# Side-chain requirements of a minibinder against ribosomal protein uL22

The target is large ribosomal subunit protein uL22.

Target sequence: MAEQITSARATAKIVRVAPRKARLVLDTIRRKSVNEAYAILKFLPNTSTEDIYKVLNSAVANAENNFSLDREDLIVKEAFANEGPTLKRFRPRAKGSASPINKRTSHITIVVAEKEAK

Starting minibinder: SEEKYLKYKKRFIKLYNEYYGDNTSEKSLEEIAEEIREVVEKIMEEIEDEDDLELLLILIKVSMDYYYYIKEKRKQ

Modelled complex:
């Protein structure tokens, strides 16, 4: 039986970014080395990059701290966003009118794994 | 689109050269990434429609292409 854990993951739930916007960034880091993914996240123009950076950092920390994996050997094996709940908010006004605020959210998951040698 | 990609690539290169010049060979890739981010943020200020996903994708592609162009050039 395989007893070695070679991957780790992290998920951020109900992140206030639309799934389509999050996926633009996630597509750029998928299958990249972790170090390369960090470099990409430094320069990409998207408000969701900070949230995705945090998820990547958590996944890497899990790999290093919980499974003793070496960051230099990690790749981003999976990177995806699932649709989360739509957050409804409004601001009541004296005239009885309300301005609905519908904000899409995402559940962002990043899986890092050791690069397999051939 | 191809036409928009070329437009923003040209704008990006023009601004990057104006702000940072052509001395990228002495900078770390981390410094290059920070400079790319600053130029792209400046271009984003010129855009009126912040929700344009096609334009955002184009700027992402321009940024990626330039970063890897510099990275490949460094292999000398």
């Amino acid at each position: 039986m395989a007893e070695q854990i070679t991957s780790a993951r992290a998920t951020a739930k109900i992140v206030r970014v639309a799934p389509r916007k999050a996926r633009l960034v996630l597509d750029t880091i998928r299958r990249k080395s972790v170090n390369e993914a960090y470099a990409i996240l430094k320069f990409l123009p998207n408000t969701s990059t900070e949230d995705i950076y945090k998820v990547l950092n958590s996944a890497v920390a899990n790999a290093e701290n919980n499974f003793s994996l070496d960051r230099e050997d990690l790749i981003v094996k999976e990177a995806f966003a699932n649709e989360g709940p739509t957050l409804k908010r409004f601001r009541p006004r004296a005239k009885g009118s309300a301005s609905p605020i519908n904000k899409r959210t995402s559940h962002i998951t990043i899986v890092v794994a050791e690069k397999e040698a051939k | 689109s191809e036409e928009k990609y070329l437009k923003y690539k040209k704008r990006f290169i023009k601004l990057y050269n104006e702000y940072y010049g052509d001395n990228t060979s002495e900078k770390s890739l981390e410094e290059i990434a920070e400079e790319i981010r600053e130029v792209v943020e400046k271009i984003m200020e010129e855009i009126e429609d912040e929700d344009d996903l096609e334009l955002l994708l184009i700027l992402i592609k321009v940024s990626m292409d330039y970063y890897y162009y510099i990275k490949e050039k460094r292999k000398q």

All structures here are computed, and each outcome reflects a prediction of interface quality, not a measured affinity.

## Helix 2 and the target surface from Lys42 to Asn46

The first mutant of the binder is Ile36→Leu/Val40→Asn/Glu41→Asn, and the modelled interface improves. Leu36, on helix 2, rests against target Phe43 as isoleucine did. Asn40 preserves valine's contact with target Pro45 and adds a hydrogen bond to the Phe43 backbone, while Asn41 only grazes the target. Binder Arg37 gains a hydrogen bond to target Asn46, although binder Glu34 loses its salt bridge to target Lys42. The added bonds may explain the gain, but no swap is isolated. All three pass into the current lead.

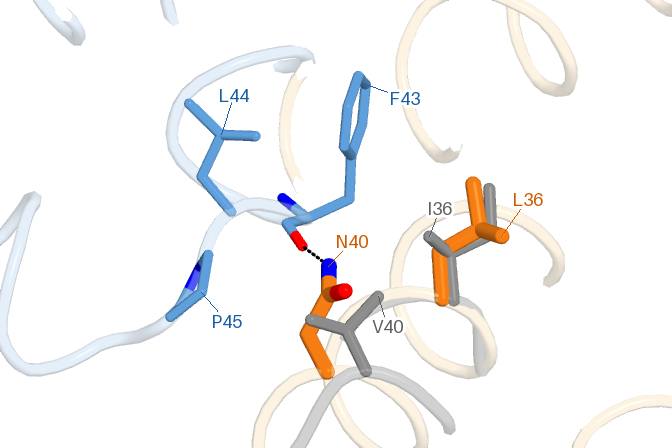
Val40→Asn and Ile36→Leu beside target Phe43, Leu44 and Pro45, with old side chains gray, new ones orange and target residues blue. Throughout, dashed lines are the polar contacts of just the one model drawn; the description keeps to bonds found in a majority of the models.

With Ala33→Leu/Leu36→Met, the modelled interface deteriorates sharply. In the current lead, Ala33 lies against target Lys42 and Phe43, and Leu36 shares the same phenylalanine. The mutant cannot be placed reliably on the target, so crowding by the longer side chains is only a conjecture.

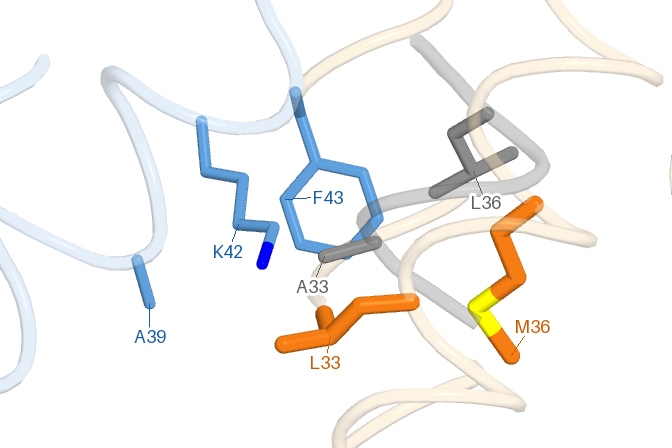
Ala33→Leu and Leu36→Met near target Ala39, Lys42 and Phe43.

Arg37→Lys/Leu56→Gln/Leu59→Phe also brings a large deterioration. Arg37 ordinarily contacts target Lys42, Phe43 and Asn46. On helix 3, Leu56 meets target Lys21, Leu24, Pro45 and Ser48, and Leu59 brushes Pro45. No dependable pose emerges, leaving open whether the missing guanidinium, the polar glutamine or the bulky ring is responsible.

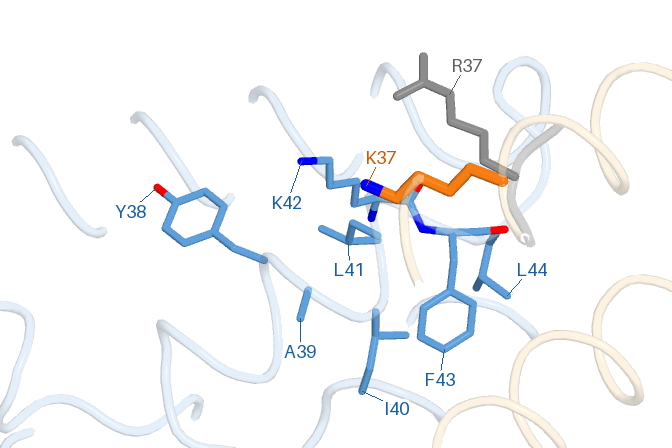
Arg37→Lys, with the mutant superimposed on the earlier design's pose, beside target residues Tyr38 to Leu44.

Under Leu36→Tyr/Leu53→Phe the modelled interface deteriorates, though less steeply. Both rings inherit the leucines' partners: target Phe43 for position 36, and target Arg20, Lys21 and Leu24 for position 53. Some new contacts appear elsewhere, but binder Arg37 parts from target Phe43 and Asn46, and binder Met44 from target Pro45, suggesting that helix 2 sits less well.

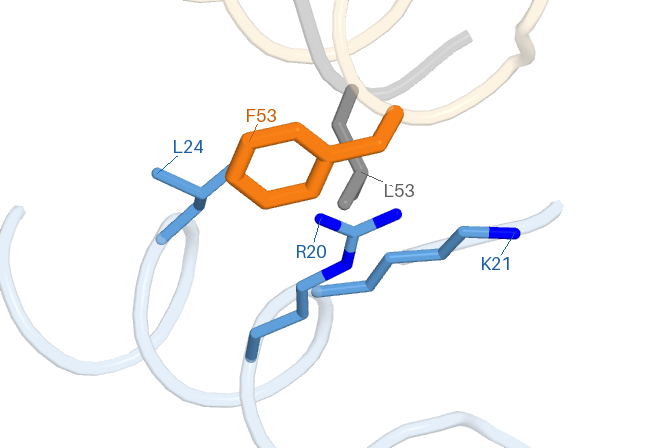
Leu53→Phe beside target Arg20, Lys21 and Leu24.

The mutant Arg37→His/Asn40→Gln makes the modelled interface much worse. It replaces the side chains that hydrogen-bond to target Asn46 and the Phe43 backbone. Histidine is shorter than arginine and glutamine longer than asparagine, so their reach may be unsuitable, but the predicted pose is too uncertain to confirm this.

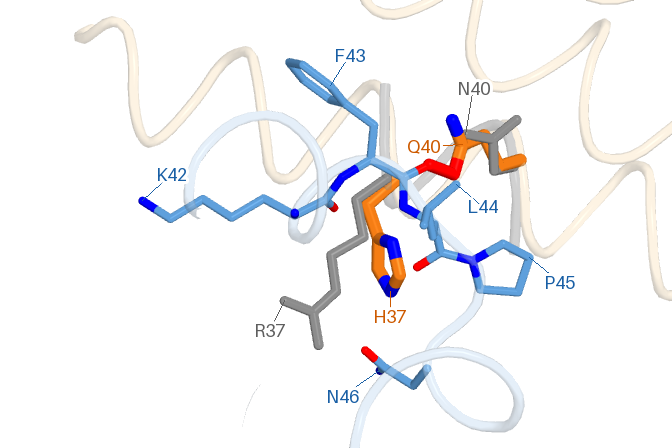
Arg37→His and Asn40→Gln along the target segment from Lys42 to Asn46.

The single swap Leu36→Arg causes a severe deterioration. Arginine still lies against target Phe43, but binder Arg37 loses that residue, and binder Leu56 leaves target Pro45 and Ser48. New contacts farther along helix 3 do not compensate. A long, charged side chain is probably difficult to accommodate beside the nonpolar ring.

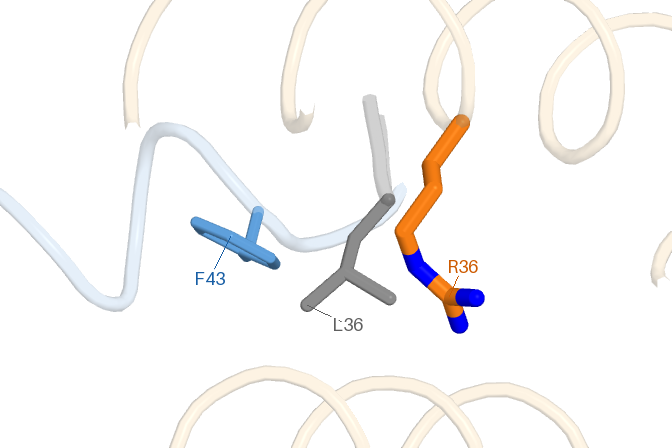
Leu36→Arg next to target Phe43.

## Helix 3 and the edges of the site

When Glu30→Gln/Tyr68→Ala is introduced, the modelled interface deteriorates greatly. Glu30, on helix 2, forms a salt bridge with target Lys42, which neutral glutamine scarcely contacts. Tyr68, on helix 3, lies against target Glu36 and hydrogen-bonds to it, whereas alanine has no lasting partner. Polar interactions thus disappear from both helices together, and their costs cannot be separated.

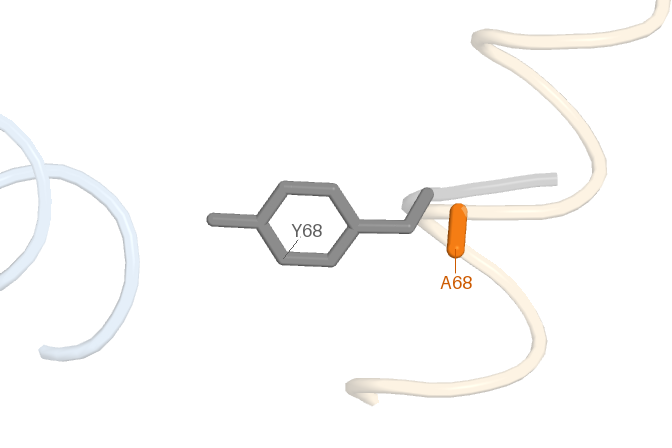
Tyr68→Ala, with the old binder superimposed on the new pose and no target residue near enough to be drawn.

Leu53→Phe/Met64→Phe likewise leaves the modelled interface far poorer. Phe53 retains target Arg20 and Leu24 but gives up Lys21. Phe64 retains target Ile40 and Phe43 but misses Thr28, and the salt bridge from binder Lys71 to target Glu36 disappears. Flexible methionine may follow this surface better than a rigid ring can.

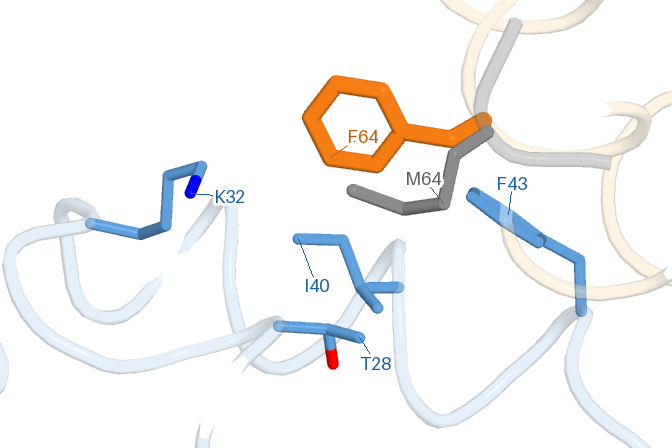
Met64→Phe among target Thr28, Lys32, Ile40 and Phe43.

With Thr24→Val/Leu57→Ala, the modelled interface improves. Binder position 24 lies in a loop and has no persistent target contact before or after the swap. At position 57, alanine still touches target Leu24, so a large side chain is unnecessary for that contact. Binder Leu56 loses target Ser48, and the contacts offer no clear reason for the gain. Both swaps join the current lead.

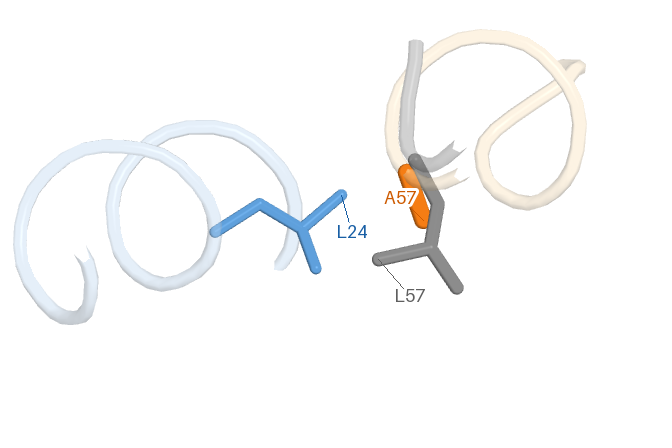
Leu57→Ala opposite target Leu24.

Leu56→Lys/Met64→Arg produces a steep deterioration. The original nonpolar side chains cover target Lys21, Leu24 and Pro45 from position 56, and target Thr28, Ile40 and Phe43 from position 64. The mutant has no trustworthy docked arrangement. Burying positive charges on these largely hydrophobic patches, one beside a target lysine, is a plausible cause.

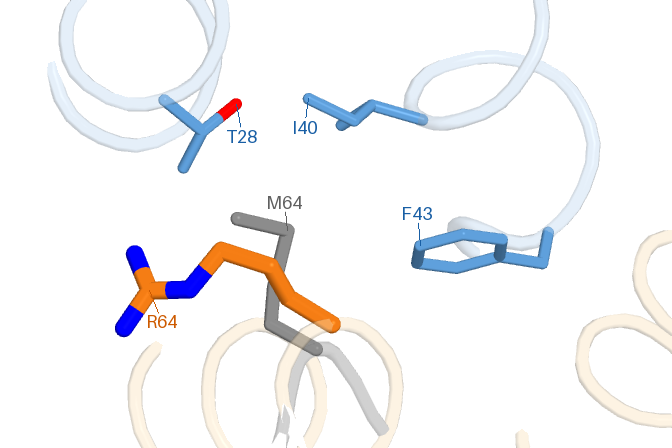
Met64→Arg near target Thr28, Ile40 and Phe43.

After Leu59→Val, the modelled interface is essentially unchanged. Valine maintains the contact that leucine now makes with target Pro45. Binder Asn40 and Leu56 lose that proline, while Leu56 regains target Ser48. Position 59 seems to tolerate a smaller aliphatic residue, but the current lead keeps leucine.

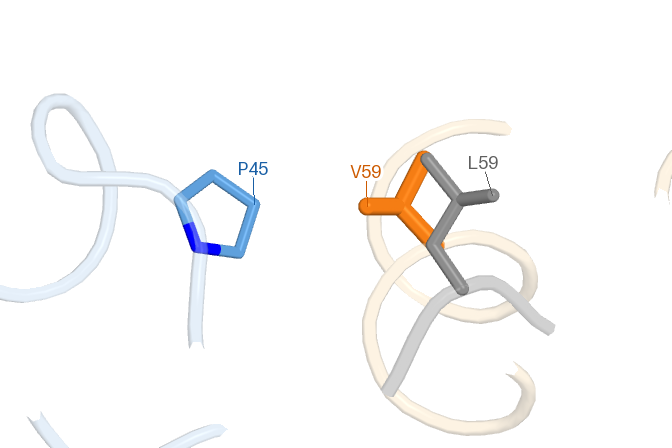
Leu59→Val beside target Pro45.

## The surfaces around target Phe43 and Leu24

Leu36→Thr/Leu53→Glu leaves the modelled interface about level, and neither swap is retained. Threonine still meets target Phe43, while glutamate keeps only Arg20 of the target's Arg20, Lys21 and Leu24. Binder Asn40 loses its hydrogen bond to the target backbone. New contacts may offset these losses, as binder Leu29 and Ile32 reach target Phe43 and binder Asp52 reaches target Lys21.

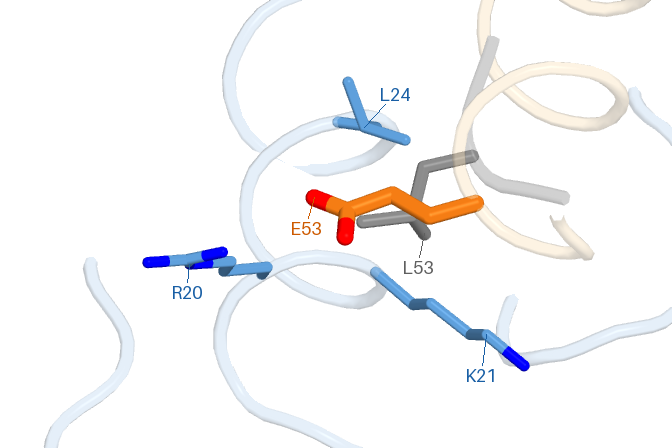
Leu53→Glu near target Arg20, Lys21 and Leu24.

For Arg37→Leu/Ala57→Tyr/Met64→Tyr, the result is a large deterioration. Leu37 holds target Phe43 but loses Lys42 and cannot supply the hydrogen bond to Asn46. Tyr57 finds no partner beyond target Leu24, which alanine already reaches. Tyr64 misses target Thr28, just as phenylalanine did, again suggesting a poor fit for rings here, although neither is tested alone.

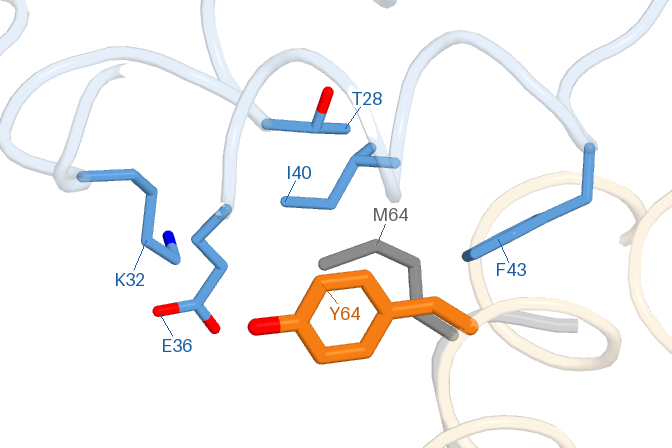
Met64→Tyr among target Thr28, Lys32, Glu36, Ile40 and Phe43.

In the mutant Leu36→Tyr/Leu53→Ile/Leu56→Val, the modelled interface deteriorates heavily. Ile53 loses target Leu24, and Val56 keeps Leu24 but loses target Lys21 and Pro45. These β-branched residues may lack leucine's reach and are generally less suited to helices. Tyr36 stays on target Phe43, but binder Arg37 again leaves that residue, so either helix could contribute.

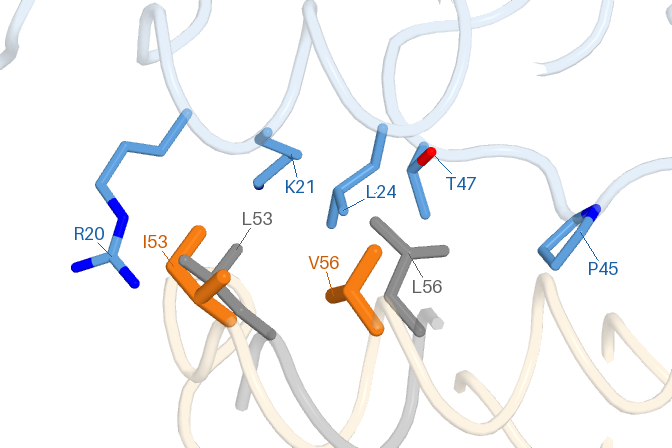
Leu53→Ile and Leu56→Val facing target Arg20, Lys21, Leu24, Pro45 and Thr47.

## The target stretch from Glu36 to Leu44

Ile60→Ser/Tyr68→Thr worsens the modelled interface substantially. Ile60 spans target Leu24 and Leu44, whereas the small, polar serine only skims Thr28 and Leu44. Thr68 has a hydroxyl but fails to reproduce tyrosine's bond to target Glu36, presumably because it is too short. Binder Met64 also loses target Thr28.

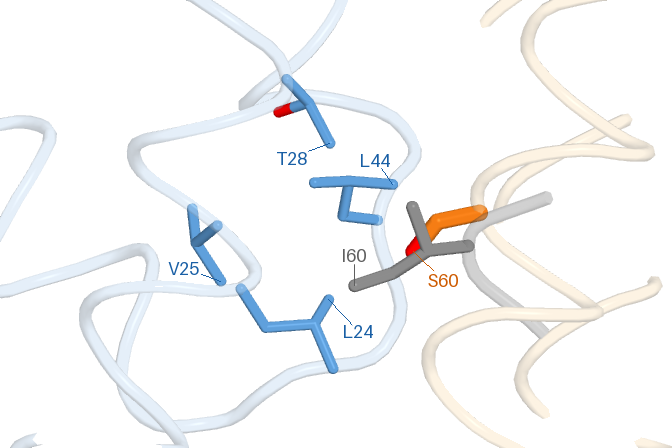
Ile60→Ser near target Leu24, Val25, Thr28 and Leu44.

Leu36→Tyr/Tyr68→Phe gives another pronounced deterioration. Without the hydroxyl, Phe68 cannot hydrogen-bond to target Glu36 and only brushes it and Lys32. Tyr36 remains against target Phe43, but binder Arg37 loses its contact with that residue and Asn40 its bond to the backbone. Since every mutant containing Tyr36 fares poorly, the missing hydroxyl cannot be assigned all the blame.

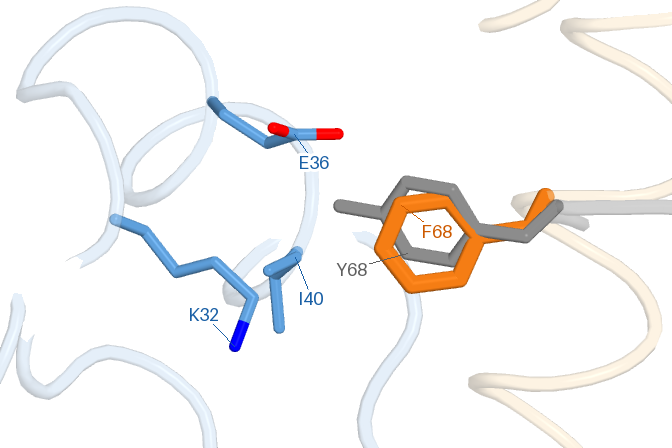
Tyr68→Phe beside target Lys32, Glu36 and Ile40.

With Ala33→Val alone, the modelled interface improves. Valine touches the same target residues as alanine, Lys42 and Phe43, and its extra methyl groups may fill the space between them more completely. The gain comes even though binder Leu53 and Leu56 lose target Leu24, and Leu56 also loses Pro45. Val33 enters the current lead.

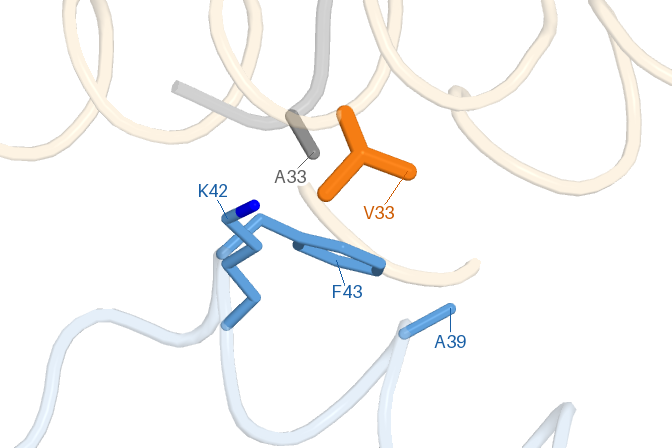
Ala33→Val near target Ala39, Lys42 and Phe43.

## The interface as a whole

The best design carries Thr24→Val/Ala33→Val/Ile36→Leu/Val40→Asn/Glu41→Asn/Leu57→Ala. Its modelled interface is far better than that of the starting binder and is predicted with confidence.

Final sequence: SEEKYLKYKKRFIKLYNEYYGDNVSEKSLEEIVEELREVNNKIMEEIEDEDDLELLAILIKVSMDYYYYIKEKRKQ

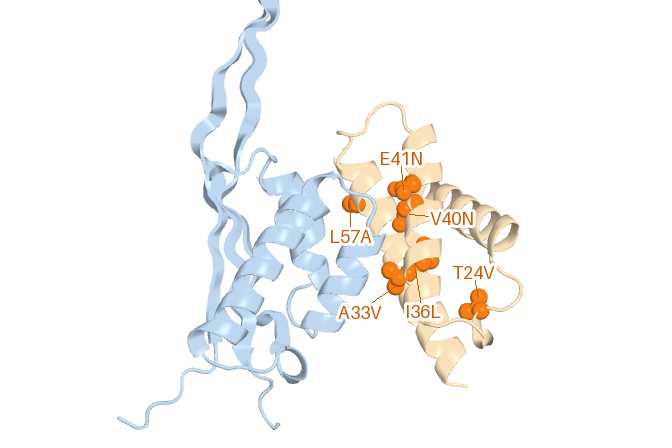
The final complex, with the target pale blue, the binder pale orange and side chains that differ from the start as orange spheres.

The predictions favor a binder that surrounds target Phe43, using Val33, Leu36 and Arg37 from helix 2 and Ser63, Met64 and Tyr67 from helix 3. Compact, nonpolar valine at position 33 is the only benefit isolated by a single swap. At position 40, the favored asparagine can bond to the target backbone while lying against target Pro45.

Along helix 3, the models prefer aliphatic or flexible nonpolar residues: Leu56 near target Lys21, Ile60 across target Leu24, Leu44 and Pro45, and Met64 extending to target Thr28 and Ile40. Alanine suffices at position 57, and position 59 accepts leucine or valine. Polar partners complete the edges, with binder Tyr67, Tyr68 and Lys71 engaging target Glu36, and binder Asp51 pairing with target Lys21.

The predictions argue most directly against arginine at binder position 36. With less certainty, because the swaps come in combination, they also disfavor aromatic rings at 36, 53 and 64, polar or charged residues at 56, 60 and 64, and replacement of Arg37 or Tyr68.